# Design review: a minibinder for the arginine repressor

The target is the arginine repressor: MLGKEIGKDQRQKRIQDIILRESVSTQAELVKLLAKEGVQVTQATVSRDINELRLVRVPIGKGRHRYALAQYGGDSDIEEQLARLFQSFVQDVDRGENILVIRTADGHASGVALLLDRWKRDDIVGTLAGEDTIMVVARSTHDGESLMEEFNALMLG

The starting binder: SKKEEGIKILIDLIKVFFENIKKLIKLIKEFEAAKSPKKKKILKLLITTIILNLEDQKEAIKEQIEKMAQ

A model of the two together, with the target as the first chain:
């Protein structure tokens, strides 16, 4: 993403990318990894970002933890985690036939799309995410109508 | 100045620590009030996460104080 000022939304996108790509155990490690990518922030700022992103630390054995998106807690928790992400970052959902377009805060589309993919819905053929937009391909127009209702419900809580 | 910058960093770290303490208290109250096993499970994960985050922030505060004492 070139030519744009790195603001809070872009910084938070970098955090999501980092924790998906690497096993990050502490806030200090996250500060260092952001600095390596040219993003200079304090640990206090990262702590606030972690809270806004609703990141969790999940065990990875031997008393260690890593940061992850708040989808952990088993398969039954995915809908609750989706609702949290939709309420925090989804700005709009629209539909054309069997295609749904989800607009997010800049830099948050990939995290939302990842969780949609983990939902493993038979009525979703696939997703494609940019920086602020997700395209969701439903299996049929009817499935698209049903998904639209569900996505609106996730936004409203 | 460097001295004033160090103090600003320390104060901000302390502020974020207290913000997280308040969040922990809120999560504990929500956990006690929650009736759904699914909701209790998520709240336990959030509580554990914030406790670990508080440990990181305590270490950051300690390191900043030591840095300023040198």
């Amino acid at each position: 993403m070139l030519g744009k000022e790195i603001g809070k939304d872009q910084r938070q996108k970098r955090i999501q990318d980092i924790i998906l790509r690497e096993s990050v155990s502490t806030q200090a490690e996250l500060v260092k990894l952001l600095a390596k990518e040219g993003v200079q922030v304090t640990q206090a700022t990262v702590s606030r970002d972690i809270n806004e992103l609703r990141l969790v630390r999940v065990p990875i054995g031997k008393g260690r933890h890593r940061y992850a998106l708040a989808q952990y807690g088993g398969d039954s928790d995915i809908e609750e985690q989706l609702a949290r992400l939709f309420q925090s970052f989804v700005q709009d959902v629209d539909r054309g036939e069997n295609i749904l377009v989800i607009r997010t805060a800049d830099g948050h589309a990939s995290g939302v799309a990842l969780l949609l993919d983990r939902w493993k819905r038979d009525d979703i053929v696939g997703t494609l995410a940019g920086e602020d937009t997700i395209m969701v391909v439903a299996r049929s127009t009817h499935d698209g109508e049903s998904l639209m209702e569900e996505f609106n419900a996730l936004m409203l809580g | 100045s460097k001295k004033e910058e160090g103090i600003k960093i320390l104060i901000d770290l302390i502020k974020v620590f207290f913000e997280n303490i308040k969040k922990l208290i809120k999560l504990i109250k929500e956990f006690e009030a929650a009736k759904s096993p699914k909701k209790k499970k998520i709240l336990k994960l959030l509580i554990t996460t914030i406790i670990l985050n508080l440990e990181d922030q305590k270490e950051a505060i300690k390191e900043q104080i030591e840095k300023m004492a040198q």

All structures and effects on binding described here are computed, and only experiments could confirm them.

## 1. Binder position 50

With glutamine in place of Ile50, predicted affinity is essentially unchanged. The isoleucine, on the binder's second helix, has no lasting contact with the target, and glutamine only grazes target Asn51, so little seems to be at stake here. The starting design remains the current lead.

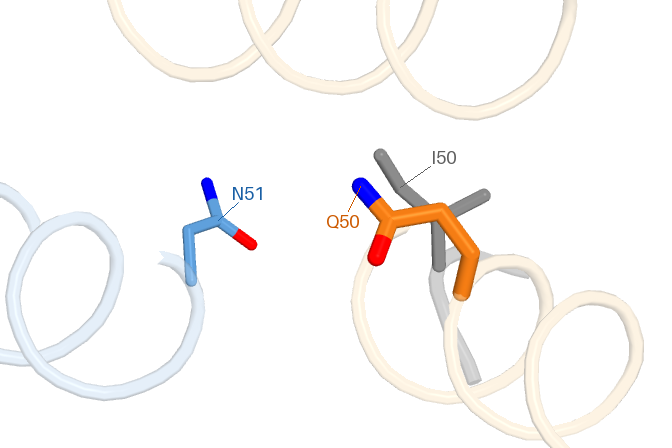
Glutamine (orange) in place of Ile50 (gray), with target Asn51 (blue). Dashes in these pictures mark polar contacts in a single prediction; the discussion ignores those that don't recur across predictions.

## 2. Binder position 23

Tyrosine in place of Lys23 has a neutral predicted effect. Both side chains lie against target Asn51 from the first helix, and the aromatic ring appears to offer no advantage over the lysine chain. The mutation is not kept.

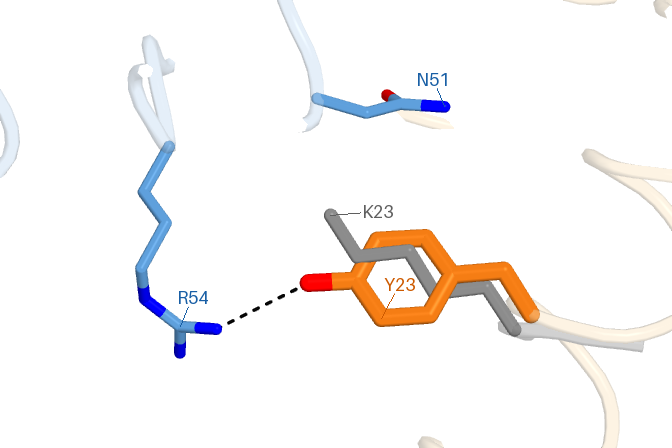
Tyrosine in place of Lys23, with target Asn51 and Arg54.

## 3. Binder position 52

Valine in place of Leu52 sharply decreases predicted affinity. Leucine rests against target Arg57 and His65, and its backbone hydrogen-bonds to that arginine. Valine still touches Arg57 but loses both the bond and His65, while binder Asn53 and Asp56 also give up contacts. The shorter, beta-branched side chain probably cannot span these strand residues, loosening its neighbours too.

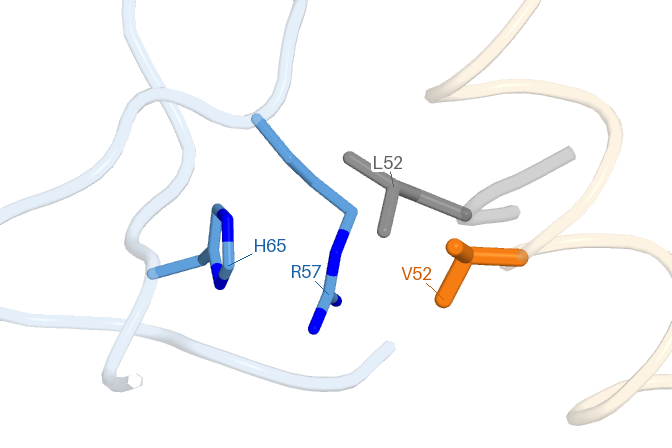
Valine in place of Leu52, with target Arg57 and His65.

## 4. Binder positions 13, 19 and 38

This mutant has tryptophan in place of Leu13, phenylalanine in place of Glu19 and alanine in place of Lys38, and the predicted effect is negative. Tryptophan meets target Ala44 more fully, but binder Asp12 loses that contact and Asn20 loses its hydrogen bond to target Ser47. Phenylalanine trades a salt bridge with target Arg48 for contact with Asn51, and alanine drops a faint contact with target Glu80. The large rings may unsettle the first helix.

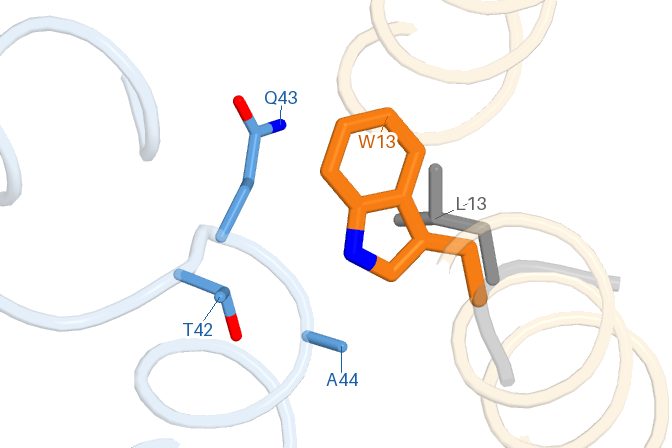
Tryptophan in place of Leu13, with target Gln43 and Ala44 and the old binder overlaid on the new pose.

## 5. Binder positions 38, 45 and 52

With arginine in place of Lys38, valine in place of Leu45 and asparagine in place of Leu52, predicted affinity decreases. Arginine reaches target Asp117 and Lys120, and valine keeps target Val56 while adding Leu114. Asparagine preserves the backbone bond to target Arg57 but loses His65. That loss may outweigh the new contacts, though the mutations cannot be judged separately.

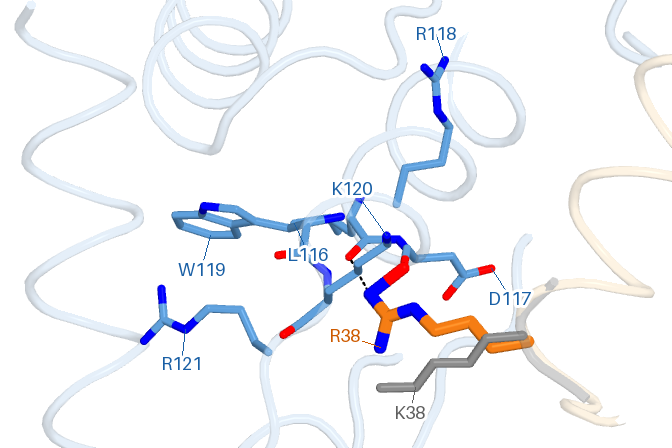
Arginine in place of Lys38, with target Asp117 and Lys120 and the old binder overlaid on the new pose.

## 6. Binder positions 7 and 23

Leucine in place of Ile7, together with isoleucine in place of Lys23, increases predicted affinity. Position 7 stays clear of the target, and isoleucine sits against target Asn51 as lysine did, so the contacts do not explain the gain. Both mutations carry forward in what is now the current lead.

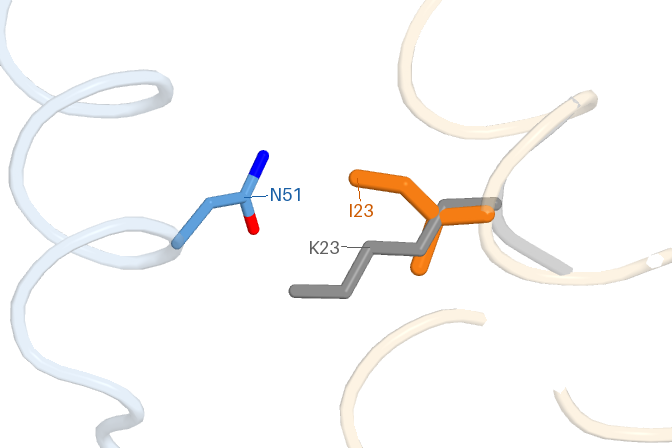
Isoleucine in place of Lys23, with target Asn51.

## 7. Binder position 46

Lysine in place of Leu46 has a positive predicted effect. Leucine only brushes target Val56, and lysine has no stable partner, so no new contact accounts for the result. A charged side chain may simply suit a position with so little to bury against the target. This mutant becomes the current lead.

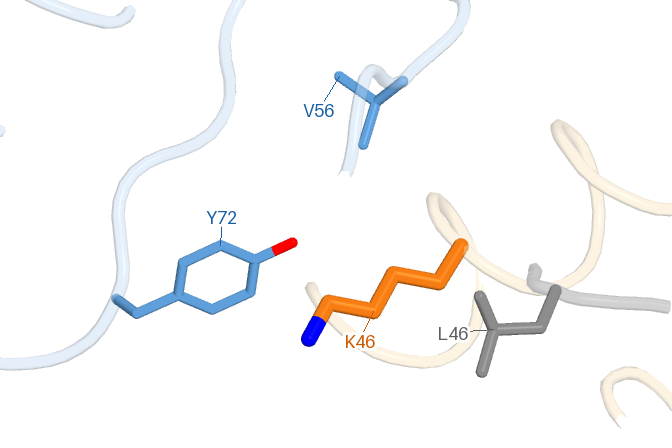
Lysine in place of Leu46, with target Val56 and Tyr72.

## 8. Binder positions 20, 53 and 57

Arginine in place of Asn20, aspartate in place of Asn53 and histidine in place of Gln57 greatly decrease predicted affinity. Arginine hydrogen-bonds to target Ser47 instead of Asn51. Aspartate keeps the bond to target Tyr67 and forms a salt bridge with Arg57, but loses Gln27. Histidine turns faint contacts into hydrogen bonds with target Gln27 and Ser47. These new polar pairings may not repay the cost of shedding water.

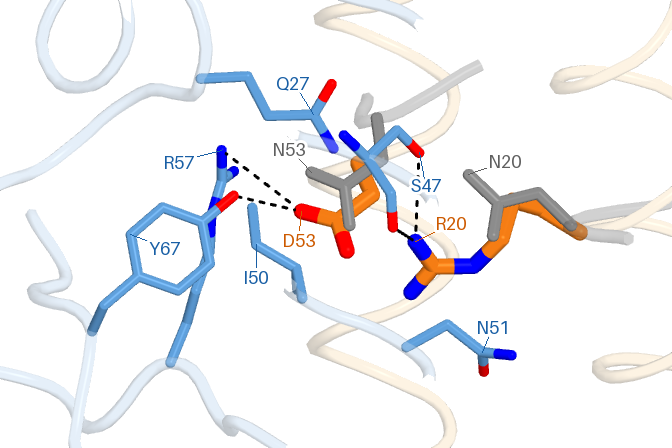
Aspartate in place of Asn53 and arginine in place of Asn20, with target Gln27, Ser47, Asn51, Arg57 and Tyr67.

## 9. Binder position 15

Glutamate in place of Lys15 leaves predicted affinity about where it is. A glancing contact with target Arg48 becomes a salt bridge, but binder Asp12 and Glu19 already pair with that arginine, so another acid is probably redundant. The current lead keeps its lysine.

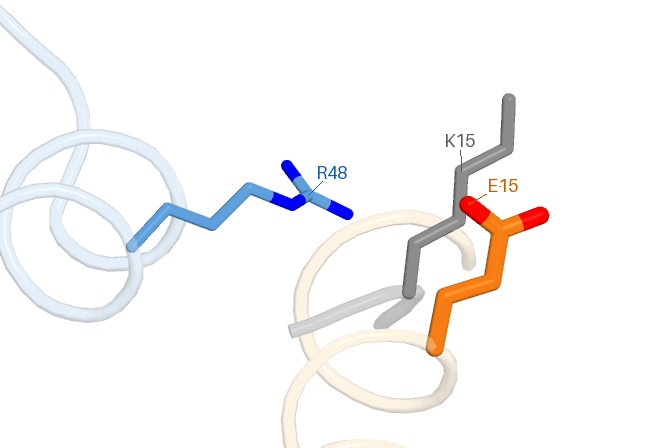
Glutamate in place of Lys15, with target Arg48.

## 10. Binder positions 19, 20 and 56

For lysine in place of Glu19, alanine in place of Asn20 and glutamate in place of Asp56, the predicted effect is strongly negative. Lysine forfeits the salt bridge with target Arg48, and alanine cannot hydrogen-bond to target Asn51 through its side chain. The longer glutamate retains most of the aspartate's contacts, but not the backbone bond to target Gln43. The decrease may reflect these losses together.

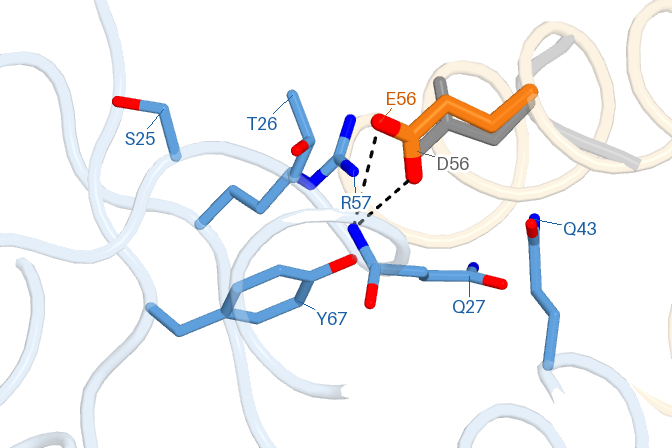
Glutamate in place of Asp56, with target Thr26, Gln27, Gln43 and Arg57 and the old binder overlaid on the new pose.

## 11. Binder positions 12 and 16

With histidine in place of Asp12 and isoleucine in place of Val16, predicted affinity decreases steeply. Histidine loses the salt bridge to target Arg48 and scarcely reaches Ala44. Isoleucine keeps valine's contacts with both residues and adds target Ser47. The missing charge is a plausible cause, as is extra bulk against the target helix.

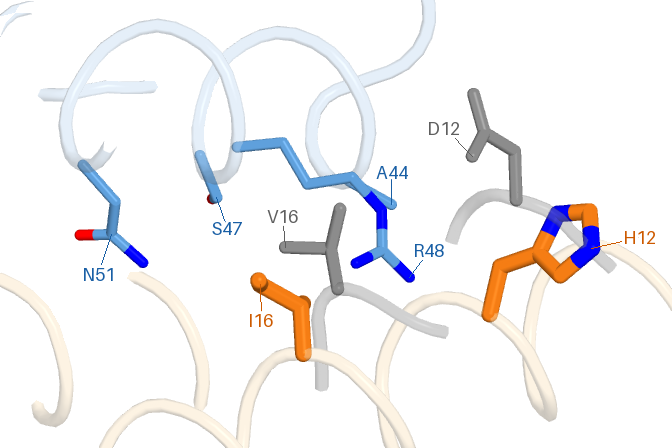
Isoleucine in place of Val16 and histidine in place of Asp12, with target Ala44, Ser47 and Arg48.

## 12. Binder positions 38, 46 and 52

Tryptophan in place of Lys38, leucine in place of Lys46 and asparagine in place of Leu52 have a large negative predicted effect. Neither residue at position 38 engages the target. Leucine contacts target Val56 but reverses the favorable mutation of mutant 7. Asparagine loses target His65 and, this time, the backbone bond to Arg57, which probably compounds that reversal.

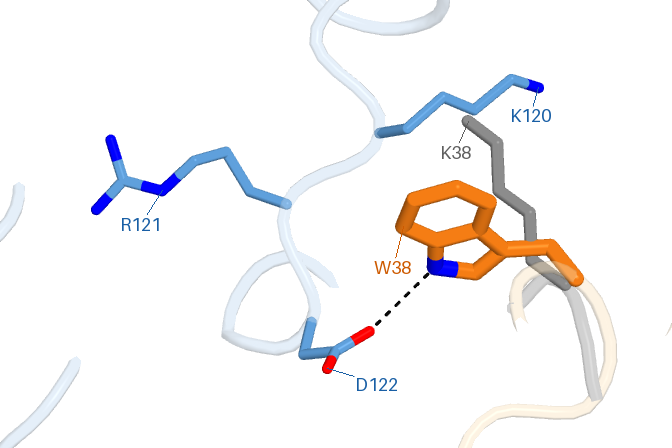
Tryptophan in place of Lys38, with target Lys120, Arg121 and Asp122 and the old binder overlaid on the new pose.

## 13. Binder positions 19, 23 and 57

This mutant carries tyrosine in place of Glu19, serine in place of Ile23 and histidine in place of Gln57, and predicted affinity decreases. Tyrosine gives up the salt bridge with target Arg48 to lean on Asn51, while serine loses isoleucine's light contact there. Histidine again hydrogen-bonds to target Gln27 and Ser47, but any benefit is too small to offset the rest.

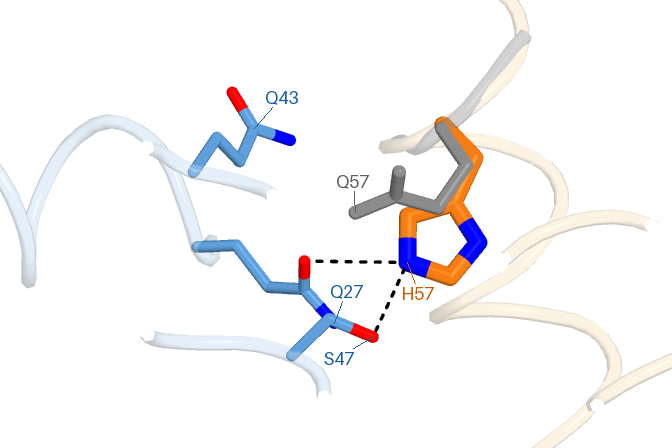
Histidine in place of Gln57, with target Gln27, Gln43 and Ser47.

## 14. Binder position 19

Isoleucine in place of Glu19 makes no appreciable difference to predicted affinity. The salt bridge with target Arg48 disappears, leaving only a faint contact with Asn51. That bridge therefore looks dispensable, and its loss alone is unlikely to explain mutants 4, 10 and 13. The current lead retains Glu19.

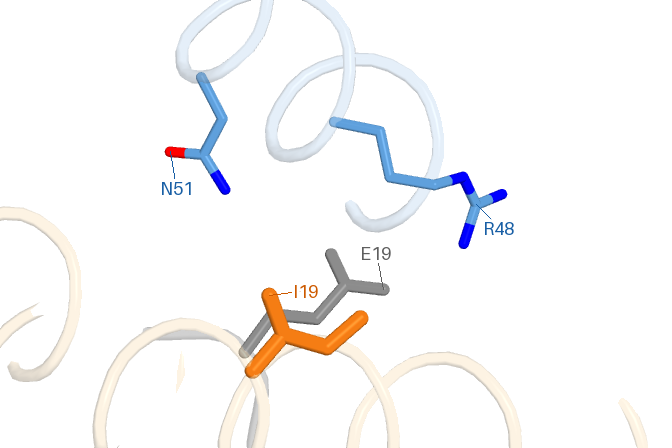
Isoleucine in place of Glu19, with target Arg48 and Asn51.

## 15. Binder positions 20, 42 and 50

With serine in place of Asn20, methionine in place of Ile42 and glutamine in place of Ile50, predicted affinity increases. Serine keeps the hydrogen bond to target Asn51, methionine newly skims target Gly74 and Ser76, and position 50 stays marginal. Binder Val16 and Gln57 now settle against target Ser47, and binder Lys41 against target Ser76. The smaller serine may allow a closer fit, though its contribution is not isolated. All three mutations join the current lead.

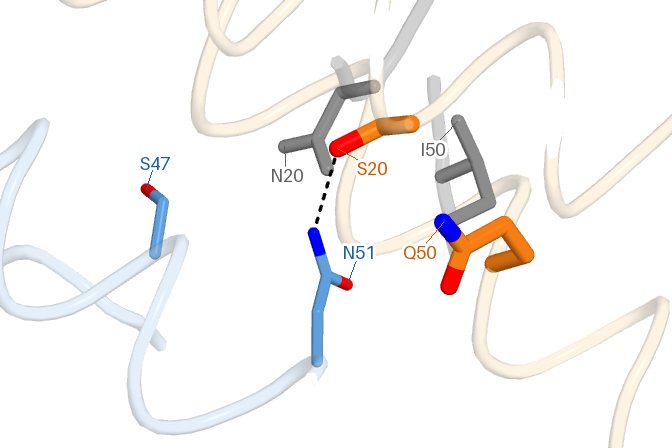
Serine in place of Asn20 and glutamine in place of Ile50, with target Ser47 and Asn51.

## 16. Binder positions 12, 41 and 56

Glutamate in place of Asp12, leucine in place of Lys41 and serine in place of Asp56 give a strongly negative predicted effect. In the current lead, these positions form salt bridges with target Arg48, Glu80 and Arg57, respectively. The mutant cannot be placed reliably on the target, so its contacts are unknown, but leucine and serine lack the charges those bridges need.

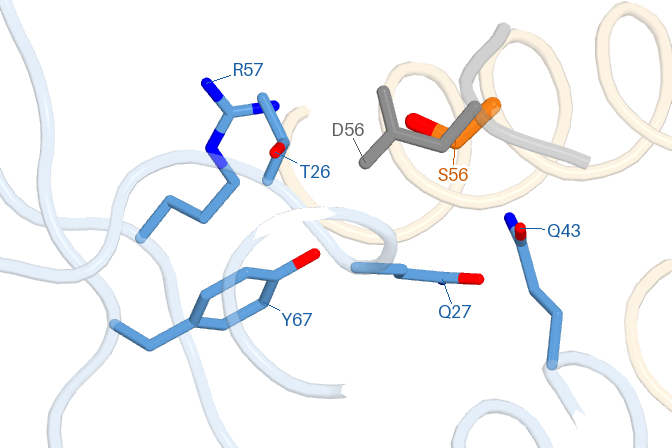
Serine in place of Asp56, with target Thr26, Gln27, Gln43 and Arg57.

## 17. Binder positions 45 and 52

Tyrosine in place of Leu45 and histidine in place of Leu52 bring a large decrease in predicted affinity. Tyrosine leaves the hydrophobic target residues Val56 and Val58 for Pro59 and Arg118. Histidine hydrogen-bonds to target Arg57 and the Ser25 backbone but loses His65. Binder Asn53 and Asp56 lose their hydrogen bond and salt bridge to that arginine, suggesting that the new rings disrupt the polar network around it.

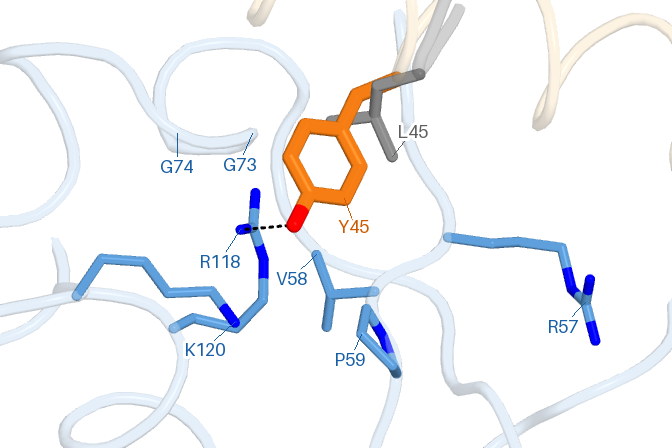
Tyrosine in place of Leu45, with target Val58, Pro59 and Arg118.

## 18. Binder positions 20, 23 and 42

With histidine in place of Ser20, tyrosine in place of Ile23 and glutamate in place of Met42, predicted affinity decreases sharply. Histidine hydrogen-bonds to the target's Ser47 backbone instead of Asn51, and tyrosine moves from target Asn51 to Arg54. Glutamate finds no partner, and binder Lys41 loses target Ser76. As in mutant 8, a large residue at position 20 may crowd the interface.

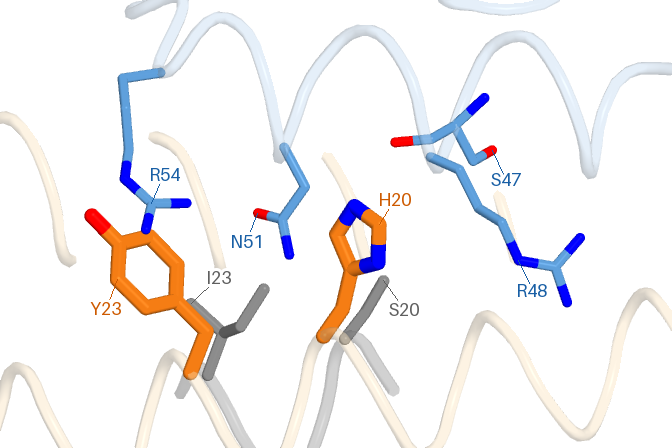
Histidine in place of Ser20 and tyrosine in place of Ile23, with target Ser47, Asn51 and Arg54.

## The resulting design and what the predictions favor

Mutant 15 is the best design overall, with a confidently modelled interface and predicted affinity far above that of the start. It carries the new residues Leu7, Ser20, Ile23, Met42, Lys46 and Gln50.

Its sequence: SKKEEGLKILIDLIKVFFESIKILIKLIKEFEAAKSPKKKKMLKLKITTQILNLEDQKEAIKEQIEKMAQ

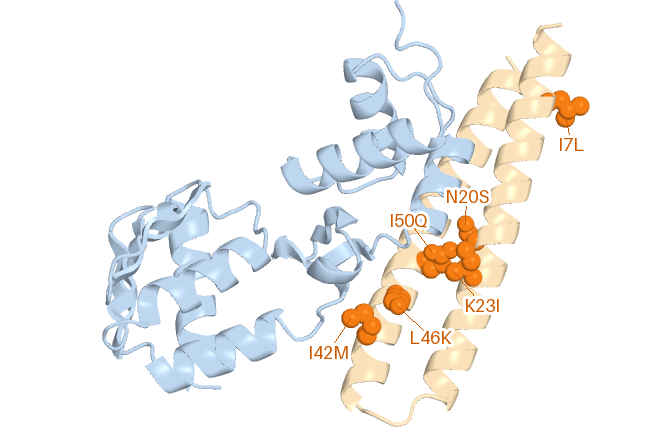
The final complex, with the target pale blue, the binder pale orange and side chains that differ from the start as orange spheres.

The predictions favor a second helix organized around target Arg57. Binder Leu52 has the clearest support, since every replacement loses target His65 and belongs to a mutant with lower predicted affinity. Around it, binder Thr49 hydrogen-bonds to the arginine's backbone, neutral Asn53 bonds to target Gln27, Arg57 and Tyr67, and the short acid Asp56 supplies the salt bridge. Further along, the binder's aliphatic Leu45 covers target Val56 and Val58, while its Lys38 and Lys41 pair with target Asp77 and Glu80. Lysine is preferred over leucine at binder position 46.

On the first helix, the favored pattern is Asp12 paired with target Arg48, compact Val16 against target Ala44 and Ser47, and a small hydrogen-bonding residue at position 20 facing target Asn51. These preferences rest on combined mutations and are less certain. Binder positions 15, 19, 23 and 50 tolerate the single mutations tried.

The predictions argue against replacing binder Leu52, putting bulky residues at positions 20 or 45, or removing the acids at 12 and 56. They also discourage adding hydrogen bonds or salt bridges at the expense of the existing fit around target Arg57.